How can an antibody grip a surface where greasy side chains lie among acidic groups and exposed backbone? Burying nonpolar surface is generally favorable, but polar groups that lose their water need new partners. That is the problem posed by this site on a PepSY domain-containing protein from unclassified Candidatus Bathyarchaeota.

Target sequence: MTQKSLADSVERERSQAEAGAREFIKQKHSRVERIFLRTVYRERNTWVLHGEVQFKRAYFFGAERSFRLQINPETGEVASYEEHAVSRRNEVK

Starting antibody Fv: VH: EVQLVESGGGLVQPGGSLRLSCATSGYTFGIYSMHWVRQAPGKGLEWVASINPKYDVPNYNQRFKGRFTISLDKSKRTAYLQMNSLRAEDTAVYYCASKTKYGLDYWGQGTLVTVSS VL: DIQMTQSPSSLSASVGDRVTITCRASQSLIGLLRRPVHWYQQKPGKAPKVLISYVSRLQSGVPSRFSGSGSGTDFTLTISSLQPEDFATYYCQHSYFFRATFGQGTKVEIK

A model of the two together, with the target as the first chain:
């Protein structure tokens, strides 16, 4: 496999992992408005994706959450998923 | 011994609803995703839906989204397929199956759903 | 989603013949380190059974006359010496992320 062919293969795999992550998050939550993928990298045998999800909504505090998601590229399964509330300056509780 | 047993199939009129059940025993439940696959008489296999038991994340063949809902009851080790607004084209044997690292590895015997006037 | 197209739709062969069934993916699977392409056998009135996982991994208890190969978009199932018990319909399947897509099936009839 040539050097360019390897790079193309890795890029296709990354794109598939990103698509899988977006679909997982859309299925896990209702009312998803937008998903940002901030950092995407491969760690040994998994893809690690960090980002933020924004929700359609008016009255909920914390309309944005950060996430970390790991996908096994061989099976397409989500190996782990974590979410955290995003604190905002000057938010009224 | 891993076993999957479907139930809830039967005859229903167009526009009606049915809920299929997939009772499981052994070590399959809660490890890997649970799937529904259907097969119309004389036709091939068609994937319907799956659910990730760890995160309760459902996935659907887009042909069925909005009409069919997959769910789990972990305490009963049972998966469900709620089918609404049924049409004649939904007539099929419905299988539940469990995905392992080797594919859809465990299958039930199937339950027949017939949608007819 | 990725579509899987099988050929032939059916075939008729004699005991002892070499049989080849092909399956073509609508998009290249080269980007995956392992290709989640599986082969299933289904006999009339029975649930499907996994024969081969990840293109070429023969499942436990499956006779060695069954083999799988392929890359990119093209995958094959081969039965090296057809036996009477191999009368069945065969399906390829792509299993990627949370989804599964079956080929339309190949019915193998024994003459």
């Amino acid at each position: 496999m040539t050097q360019k062919s390897l790079a193309d293969s890795v890029e296709r795999e990354r794109s598939q992992a990103e698509a899988g992550a977006r679909e997982f998050i859309k299925q896990k939550h209702s009312r998803v408005e937008r998903i940002f993928l901030r950092t995407v990298y491969r760690e040994r045998n998994t893809w690690v994706l960090h980002g933020e999800v924004q929700f359609k909504r008016a009255y909920f505090f914390g309309a944005e959450r950060s996430f970390r998601l790991q996908i096994n590229p061989e099976t397409g399964e989500v190996a782990s998923y974590e979410e955290h509330a995003v604190s905002r300056r000057n938010e009224v509780k | 011994e891993v076993q999957l047993v479907e139930s809830g199939g039967g005859l229903v009129q167009p526009g009606g609803s049915l809920r299929l059940s997939c009772a499981t025993s052994g070590y399959t439940f809660g490890i890997y995703s649970m799937h529904w696959v259907r097969q119309a008489p004389g036709k091939g296999l068609e994937w319907v839906a799956s659910i990730n038991p760890k995160y309760d994340v459902p996935n659907y063949n887009q042909r069925f989204k909005g009409r069919f809902t997959i769910s789990l009851d972990k305490s009963k080790r049972t998966a469900y397929l709620q089918m609404n607004s049924l049409r004649a084209e939904d007539t099929a044997v419905y299988y539940c199956a469990s995905k392992t690292k080797y594919g859809l590895d465990y299958w039930g015997q199937g339950t027949l759903v017939t949608v007819s006037s | 989603d990725i579509q899987m197209t099988q050929s032939p739709s059916s075939l008729s062969a004699s005991v002892g013949d070499r049989v080849t069934i092909t399956c073509r993916a609508s998009q290249s699977l080269i980007g995956l380190l392992r290709r989640p392409v599986h082969w299933y056998q289904q006999k009339p009135g029975k649930a499907p059974k996994v024969l081969i996982s990840y293109v070429s991994r023969l499942q436990s208890g499956v006779p060695s006359r069954f083999s799988g190969s392929g890359s990119g978009t093209d995958f094959t199932l081969t039965i090296s010496s057809l036996q009477p018990e191999d009368f069945a319909t065969y399906y390829c399947q792509h299993s990627y992320f949370f989804r599964a897509t079956f080929g339309q099936g190949t019915k193998v009839e024994i003459k």

All structures and binding effects here are model predictions, and experiments might show something different. Antibody residues are marked VH or VL and numbered sequentially along each chain; unmarked residues belong to the target. Each variant is made from, and compared with, the best so far, called the working design.

## Variant 1: CDR-L1 and CDR-L3

What do VL L32F, VL P36N and VL F97T do together? They give a better predicted binder, which becomes the working design. The starting antibody has no reliable placement, but now VL F32 lies against E13, Q16, A17, W47, I71, P73 and G76, its backbone hydrogen-bonded to Q16. VL N36 bonds to the T75 backbone, while VL T97 only grazes the target. Burying the ring plausibly helps, though no substitution is tested alone.

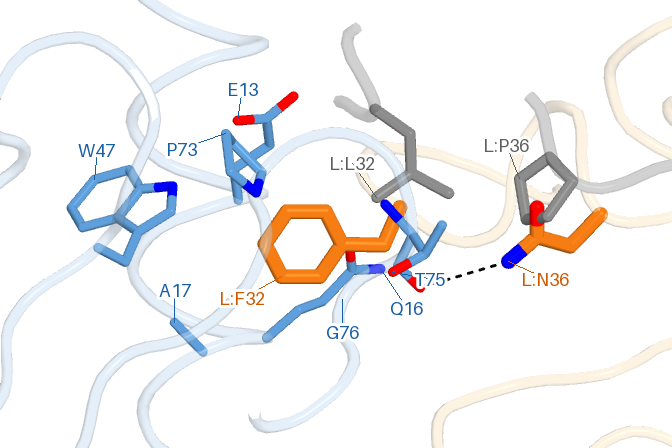
VL L32F and VL P36N near Q16, W47, P73 and T75, with old side chains gray, new ones orange and target residues blue. Dashes in these pictures mark polar contacts in a single prediction; some don't hold up in repeat predictions, and the text doesn't count them.

## Variant 2: CDR-H2

How do VH K54M, VH V57S and VH N59R fare? The calculation strongly disfavors them, and they are dropped. No dependable binding arrangement remains. VH K54 and VH N59 make only glancing contact, whereas VH V57 rests on F24, Q27 and K28, so a small polar serine may sacrifice useful packing.

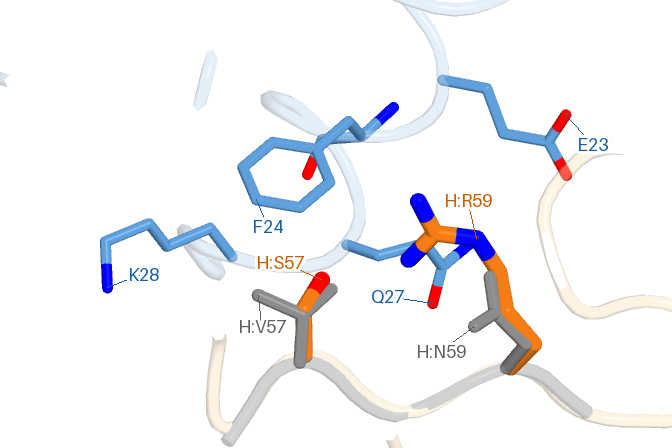
VH V57S and VH N59R, overlaid on the earlier pose beside E23, F24, Q27 and K28.

## Variant 3: Three tyrosines

What follows from VH Y55H, VL Y54H and VL Y96R? The set is predicted to stabilize the complex and is kept. VH H55 stays on F24 but hydrogen-bonds to the backbone of V78 instead of Y81. VL H54 gains a bond to the E74 backbone, while VL R96 gives up tyrosine's bond to the Q16 backbone. Elsewhere, VH N52 engages E77, and VH K99 gains contacts with T75 and E77. Closer pairing with this target loop may explain the gain.

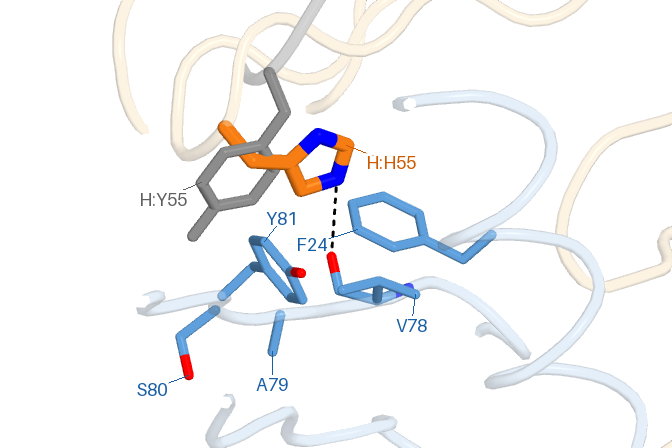
VH Y55H beside F24, V78, S80 and Y81.

## Variant 4: Phenylalanine in CDR-L3

Does VL T97F alone make a difference? It is favored by the calculation and carried forward. Threonine touches G76 and hydrogen-bonds to its backbone; phenylalanine instead spreads across Q16, G20, E23 and G76. Glycines leave room for a flat ring, whose packing apparently outweighs the lost bond. VL R96 also gains a salt bridge to E23, while VH H55 loses its bond to V78.

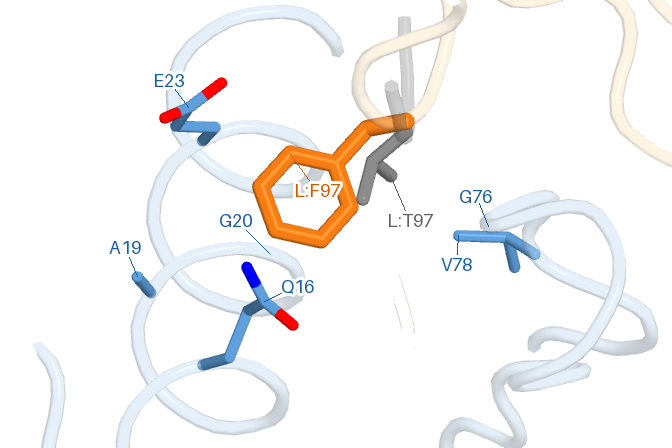
VL T97F near Q16, G20, E23 and G76.

## Variant 5: Arginine in CDR-H3

What does VH K99R change? Predicted binding is essentially unchanged, so lysine stays. Both side chains form a salt bridge with E77 and a hydrogen bond to the T75 backbone, suggesting that either long cation serves. Arginine's extra packing against T75 brings no evident benefit.

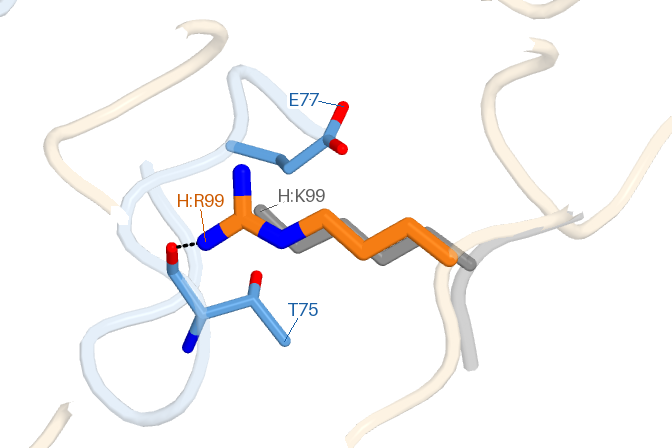
VH K99R with T75 and E77.

## Variant 6: Amides and a lysine

What happens with VH N52Q, VH K99V and VL N36Q? This much poorer predicted binder is set aside. VL Q36 preserves the bond to the E74 backbone, but VH Q52 loses the hydrogen bond to E77. Short, uncharged VH V99 forfeits both the E77 salt bridge and the T75 bond. Depriving E77 of partners is a likely cost.

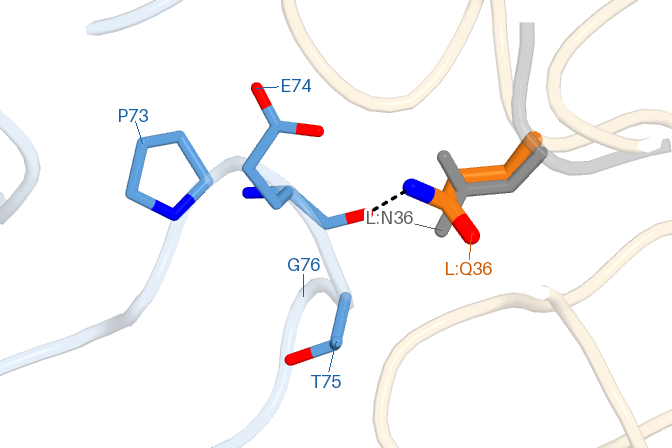
VL N36Q beside P73, E74, T75 and G76.

## Variant 7: Lysine in CDR-L3

How does VL F97K compare? It is predicted to destabilize the complex greatly, and phenylalanine stays. The antibody can no longer be placed with certainty. Lysine probably cannot reproduce the ring's broad contact over G20 and G76, and burying its charge would be costly, even with E23 nearby.

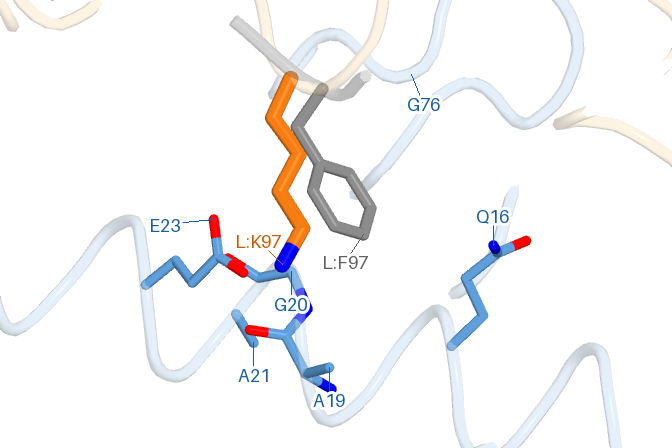
VL F97K, overlaid on the earlier pose near Q16, G20, E23 and G76.

## Variant 8: Side-chain sizes

What comes of VH S33T, VL F32W and VL L33A? They are heavily disfavored by the calculation and discarded. No clear docking emerges. In the working design, VH S33 hydrogen-bonds to E77, VL F32 sits against W47 and I71, and VL L33 covers Q16. Tryptophan may be too bulky and alanine too small, but their effects cannot be separated.

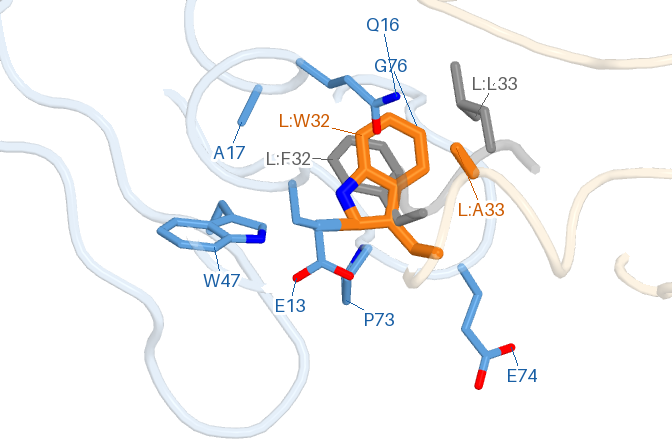
VL F32W and VL L33A near E13, Q16, W47 and P73.

## Variant 9: Smaller residues

How does the complex respond to VH N52T, VL F32G and VL R57K? Predicted binding falls sharply, and the working design stands. The model finds no trustworthy arrangement. Glycine removes the ring beside W47 and I71 and probably loosens the loop. The other substitutions may disturb the VH N52 bond to E77 and the VL R57 salt bridge to E74.

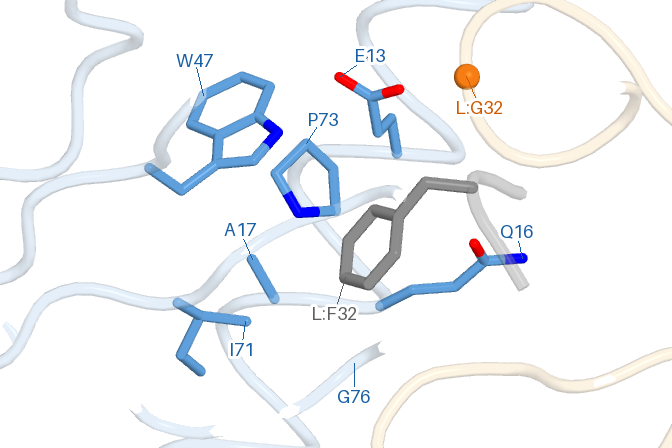
VL F32G among Q16, A17, W47, I71 and P73.

## Variant 10: Larger residues

What about VH S33K, VH V57I and VL N36F? The result is a far poorer predicted binder and is not kept. Its position on the target is unresolved. VH S33 and VL N36 normally hydrogen-bond to E77 and the E74 backbone, respectively. Larger residues may crowd that loop, and a phenyl ring cannot replace the amide's bond.

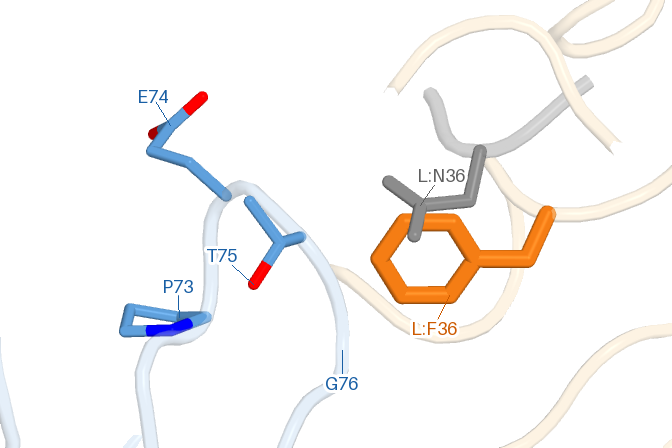
VL N36F beside P73, E74, T75 and G76.

## Variant 11: Along the helix

Where do VH K54R, VL G31H and VL L33F lead? They are predicted to destabilize the complex severely and are rejected. No convincing binding mode survives. VL G31 ordinarily skims E13 and Q16, while VL L33 holds Q16 through packing and its own backbone. Added rings might push CDR-L1 off the target helix.

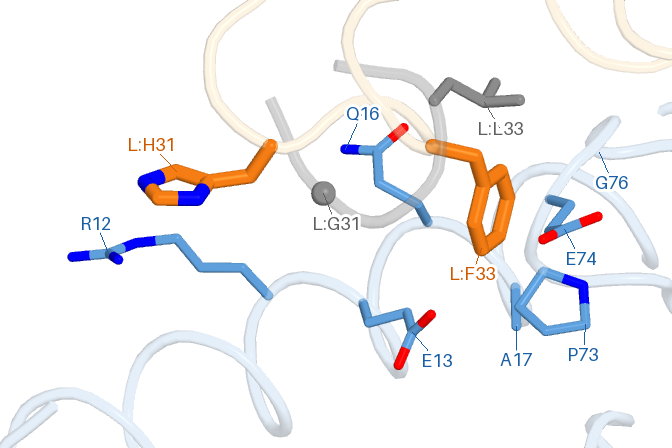
VL L33F and VL G31H near R12, E13, Q16 and A17.

## Variant 12: Aspartates in CDR-H2

What is the effect of VH H55D, VH N59D and VL I30Y? The calculation strongly disfavors the set, so none is retained. Placement becomes unreliable. Aspartate seems ill suited to replace histidine against nonpolar F24 and V78. The VH N59 contact with Q27 and the VL I30 backbone bond to Q16 may also suffer.

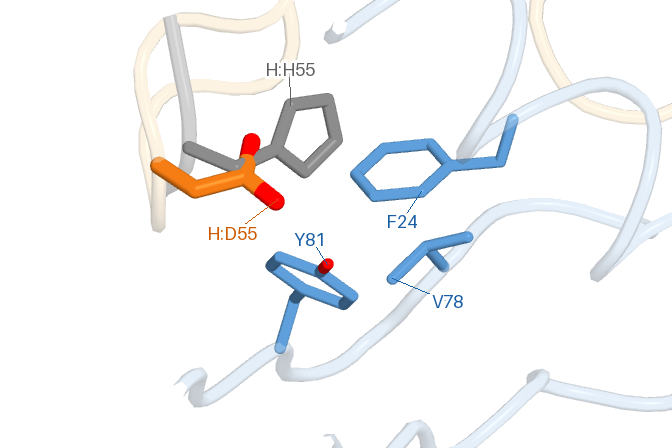
VH H55D facing F24, V78 and Y81.

## Variant 13: The interface edge

Do VH N59Y, VH T100D and VL G31E shift the balance? They make a much poorer predicted binder, which is dropped. It has no well-defined position. VH T100 only brushes T75, and VL G31 lies near E13, so acids here may be repelled by the target's glutamates. Tyrosine could also crowd Q27, where VH N59 rests.

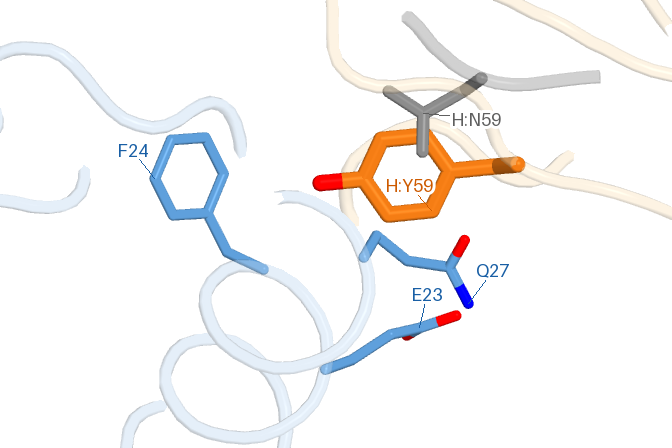
VH N59Y near E23, F24 and Q27.

## Variant 14: Tyrosines on both chains

How do VH H55Y, VH D105Y and VL R96Y perform? Together they are predicted to stabilize the complex, and they enter the working design. VH Y55 lies along F24, S80 and Y81 and hydrogen-bonds to the Y81 backbone. VL Y96 trades the E23 salt bridge for packing against Q16, and VH N52 loses its E77 bond. Broader packing may outweigh these losses. VH Y105 makes no lasting target contact, so contacts cannot explain any contribution from it.

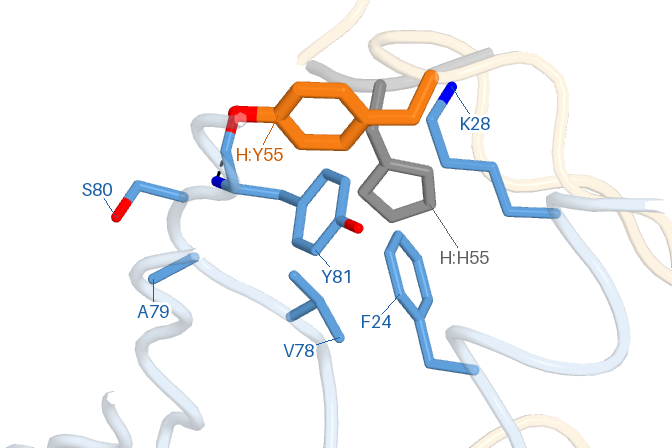
VH H55Y beside F24, V78, S80 and Y81.

## Variant 15: Aromatic positions

What results from VH Y55L, VL F97Q and VL F98W? The variant is strongly disfavored by the calculation and left behind. VH L55 still touches F24 but loses Y81. VL Q97 exchanges broad packing for a bond to the G76 backbone, and VL W98 meets E77 instead of F24 and V78. VH S33 and VH K99 also lose hydrogen bonds, suggesting that the disturbance spreads.

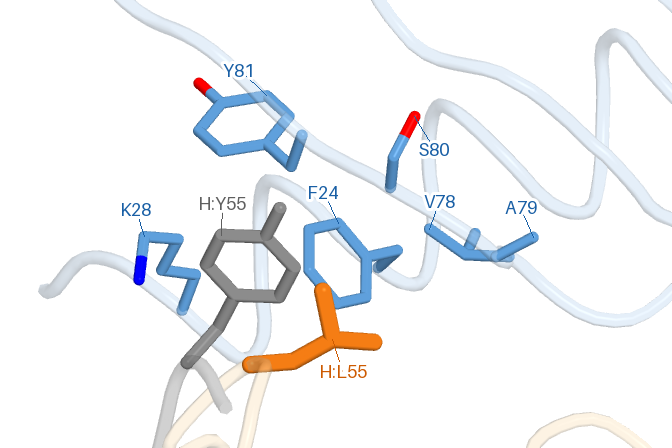
VH Y55L near F24, K28, V78 and Y81.

## Variant 16: Moving arginines

How do VH N59R, VL R34Q and VL Y96R work out? They yield a far poorer predicted binder and are not adopted. Both new arginines form salt bridges with E23, but VL Q34 loses the bridge to E13, and tyrosine's packing against Q16 disappears. E23 already pairs with VL R99, so extra cations there may not repay the losses.

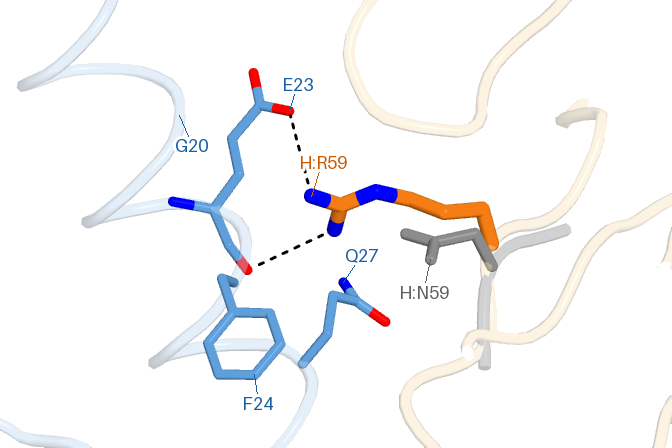
VH N59R beside G20, E23, F24 and Q27.

## Variant 17: CDR-H3 and CDR-L1

What do VH K101Y, VL F32L and VL N36R bring? They are predicted to destabilize the complex greatly, leaving the working design in place. VH Y101 and VL R36 add contact with T75, but VL L32 no longer reaches W47 or I71. VH S33 and VH K99 lose their hydrogen bonds to E77 and T75, respectively. Reduced burial and disturbed polar pairing could both contribute.

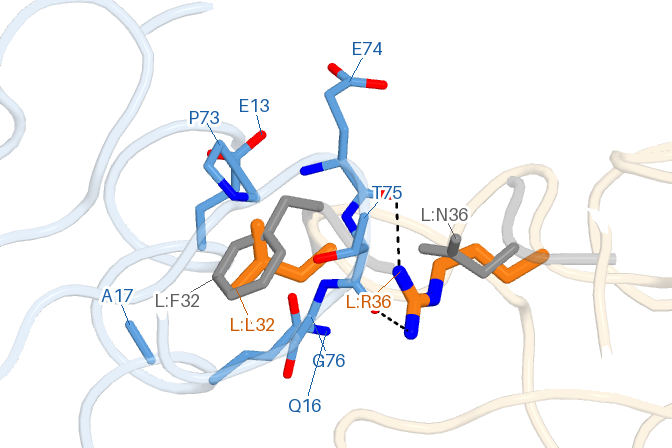
VL F32L and VL N36R near Q16, P73, E74 and T75.

## What the predictions favor

Variant 14 is the best design overall, a far better predicted binder than the start, with a confidently modelled interface. Its net substitutions are VH D105Y, VL L32F, VL P36N and VL Y54H.

Final sequence: VH: EVQLVESGGGLVQPGGSLRLSCATSGYTFGIYSMHWVRQAPGKGLEWVASINPKYDVPNYNQRFKGRFTISLDKSKRTAYLQMNSLRAEDTAVYYCASKTKYGLYYWGQGTLVTVSS VL: DIQMTQSPSSLSASVGDRVTITCRASQSLIGFLRRNVHWYQQKPGKAPKVLISHVSRLQSGVPSRFSGSGSGTDFTLTISSLQPEDFATYYCQHSYFFRATFGQGTKVEIK

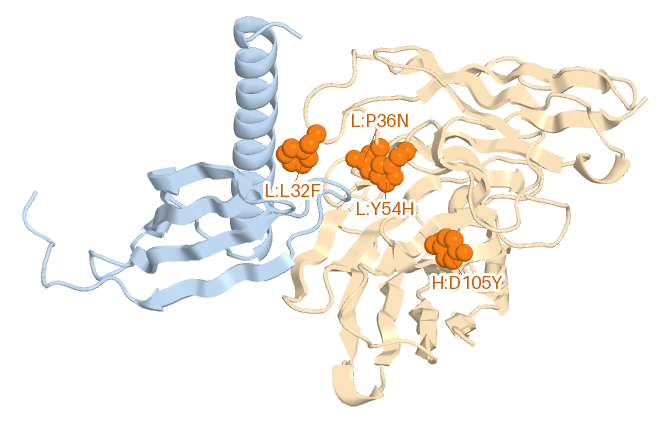
The final complex, with the target pale blue, the antibody pale orange and side chains that differ from the start as orange spheres.

The predictions favor aromatic rings on the target's nonpolar patches: VL F32 against W47 and I71, VL F97 over G20 and G76, and VH Y55 and VL F98 around F24, beside aliphatic VH V57. The evidence is cleanest for VL F97, which is tested alone; the other preferences are inferred from combined substitutions.

Around these rings, the favored design gives polar groups matching partners. E77 takes the small hydroxyl of VH S33 and a lysine or arginine at VH 99. E74 pairs with VL R57 and offers its backbone to VL N36 and VL H54. The CDR-L1 backbone holds Q16, while VL R34 and VL R99 pair with E13 and E23.

The calculations argue against shrinking the rings at VL 32 and VL 97, putting lysine at VL 97, crowding CDR-L1, adding acids near the target's glutamates, or gathering arginines at E23 at the expense of E13.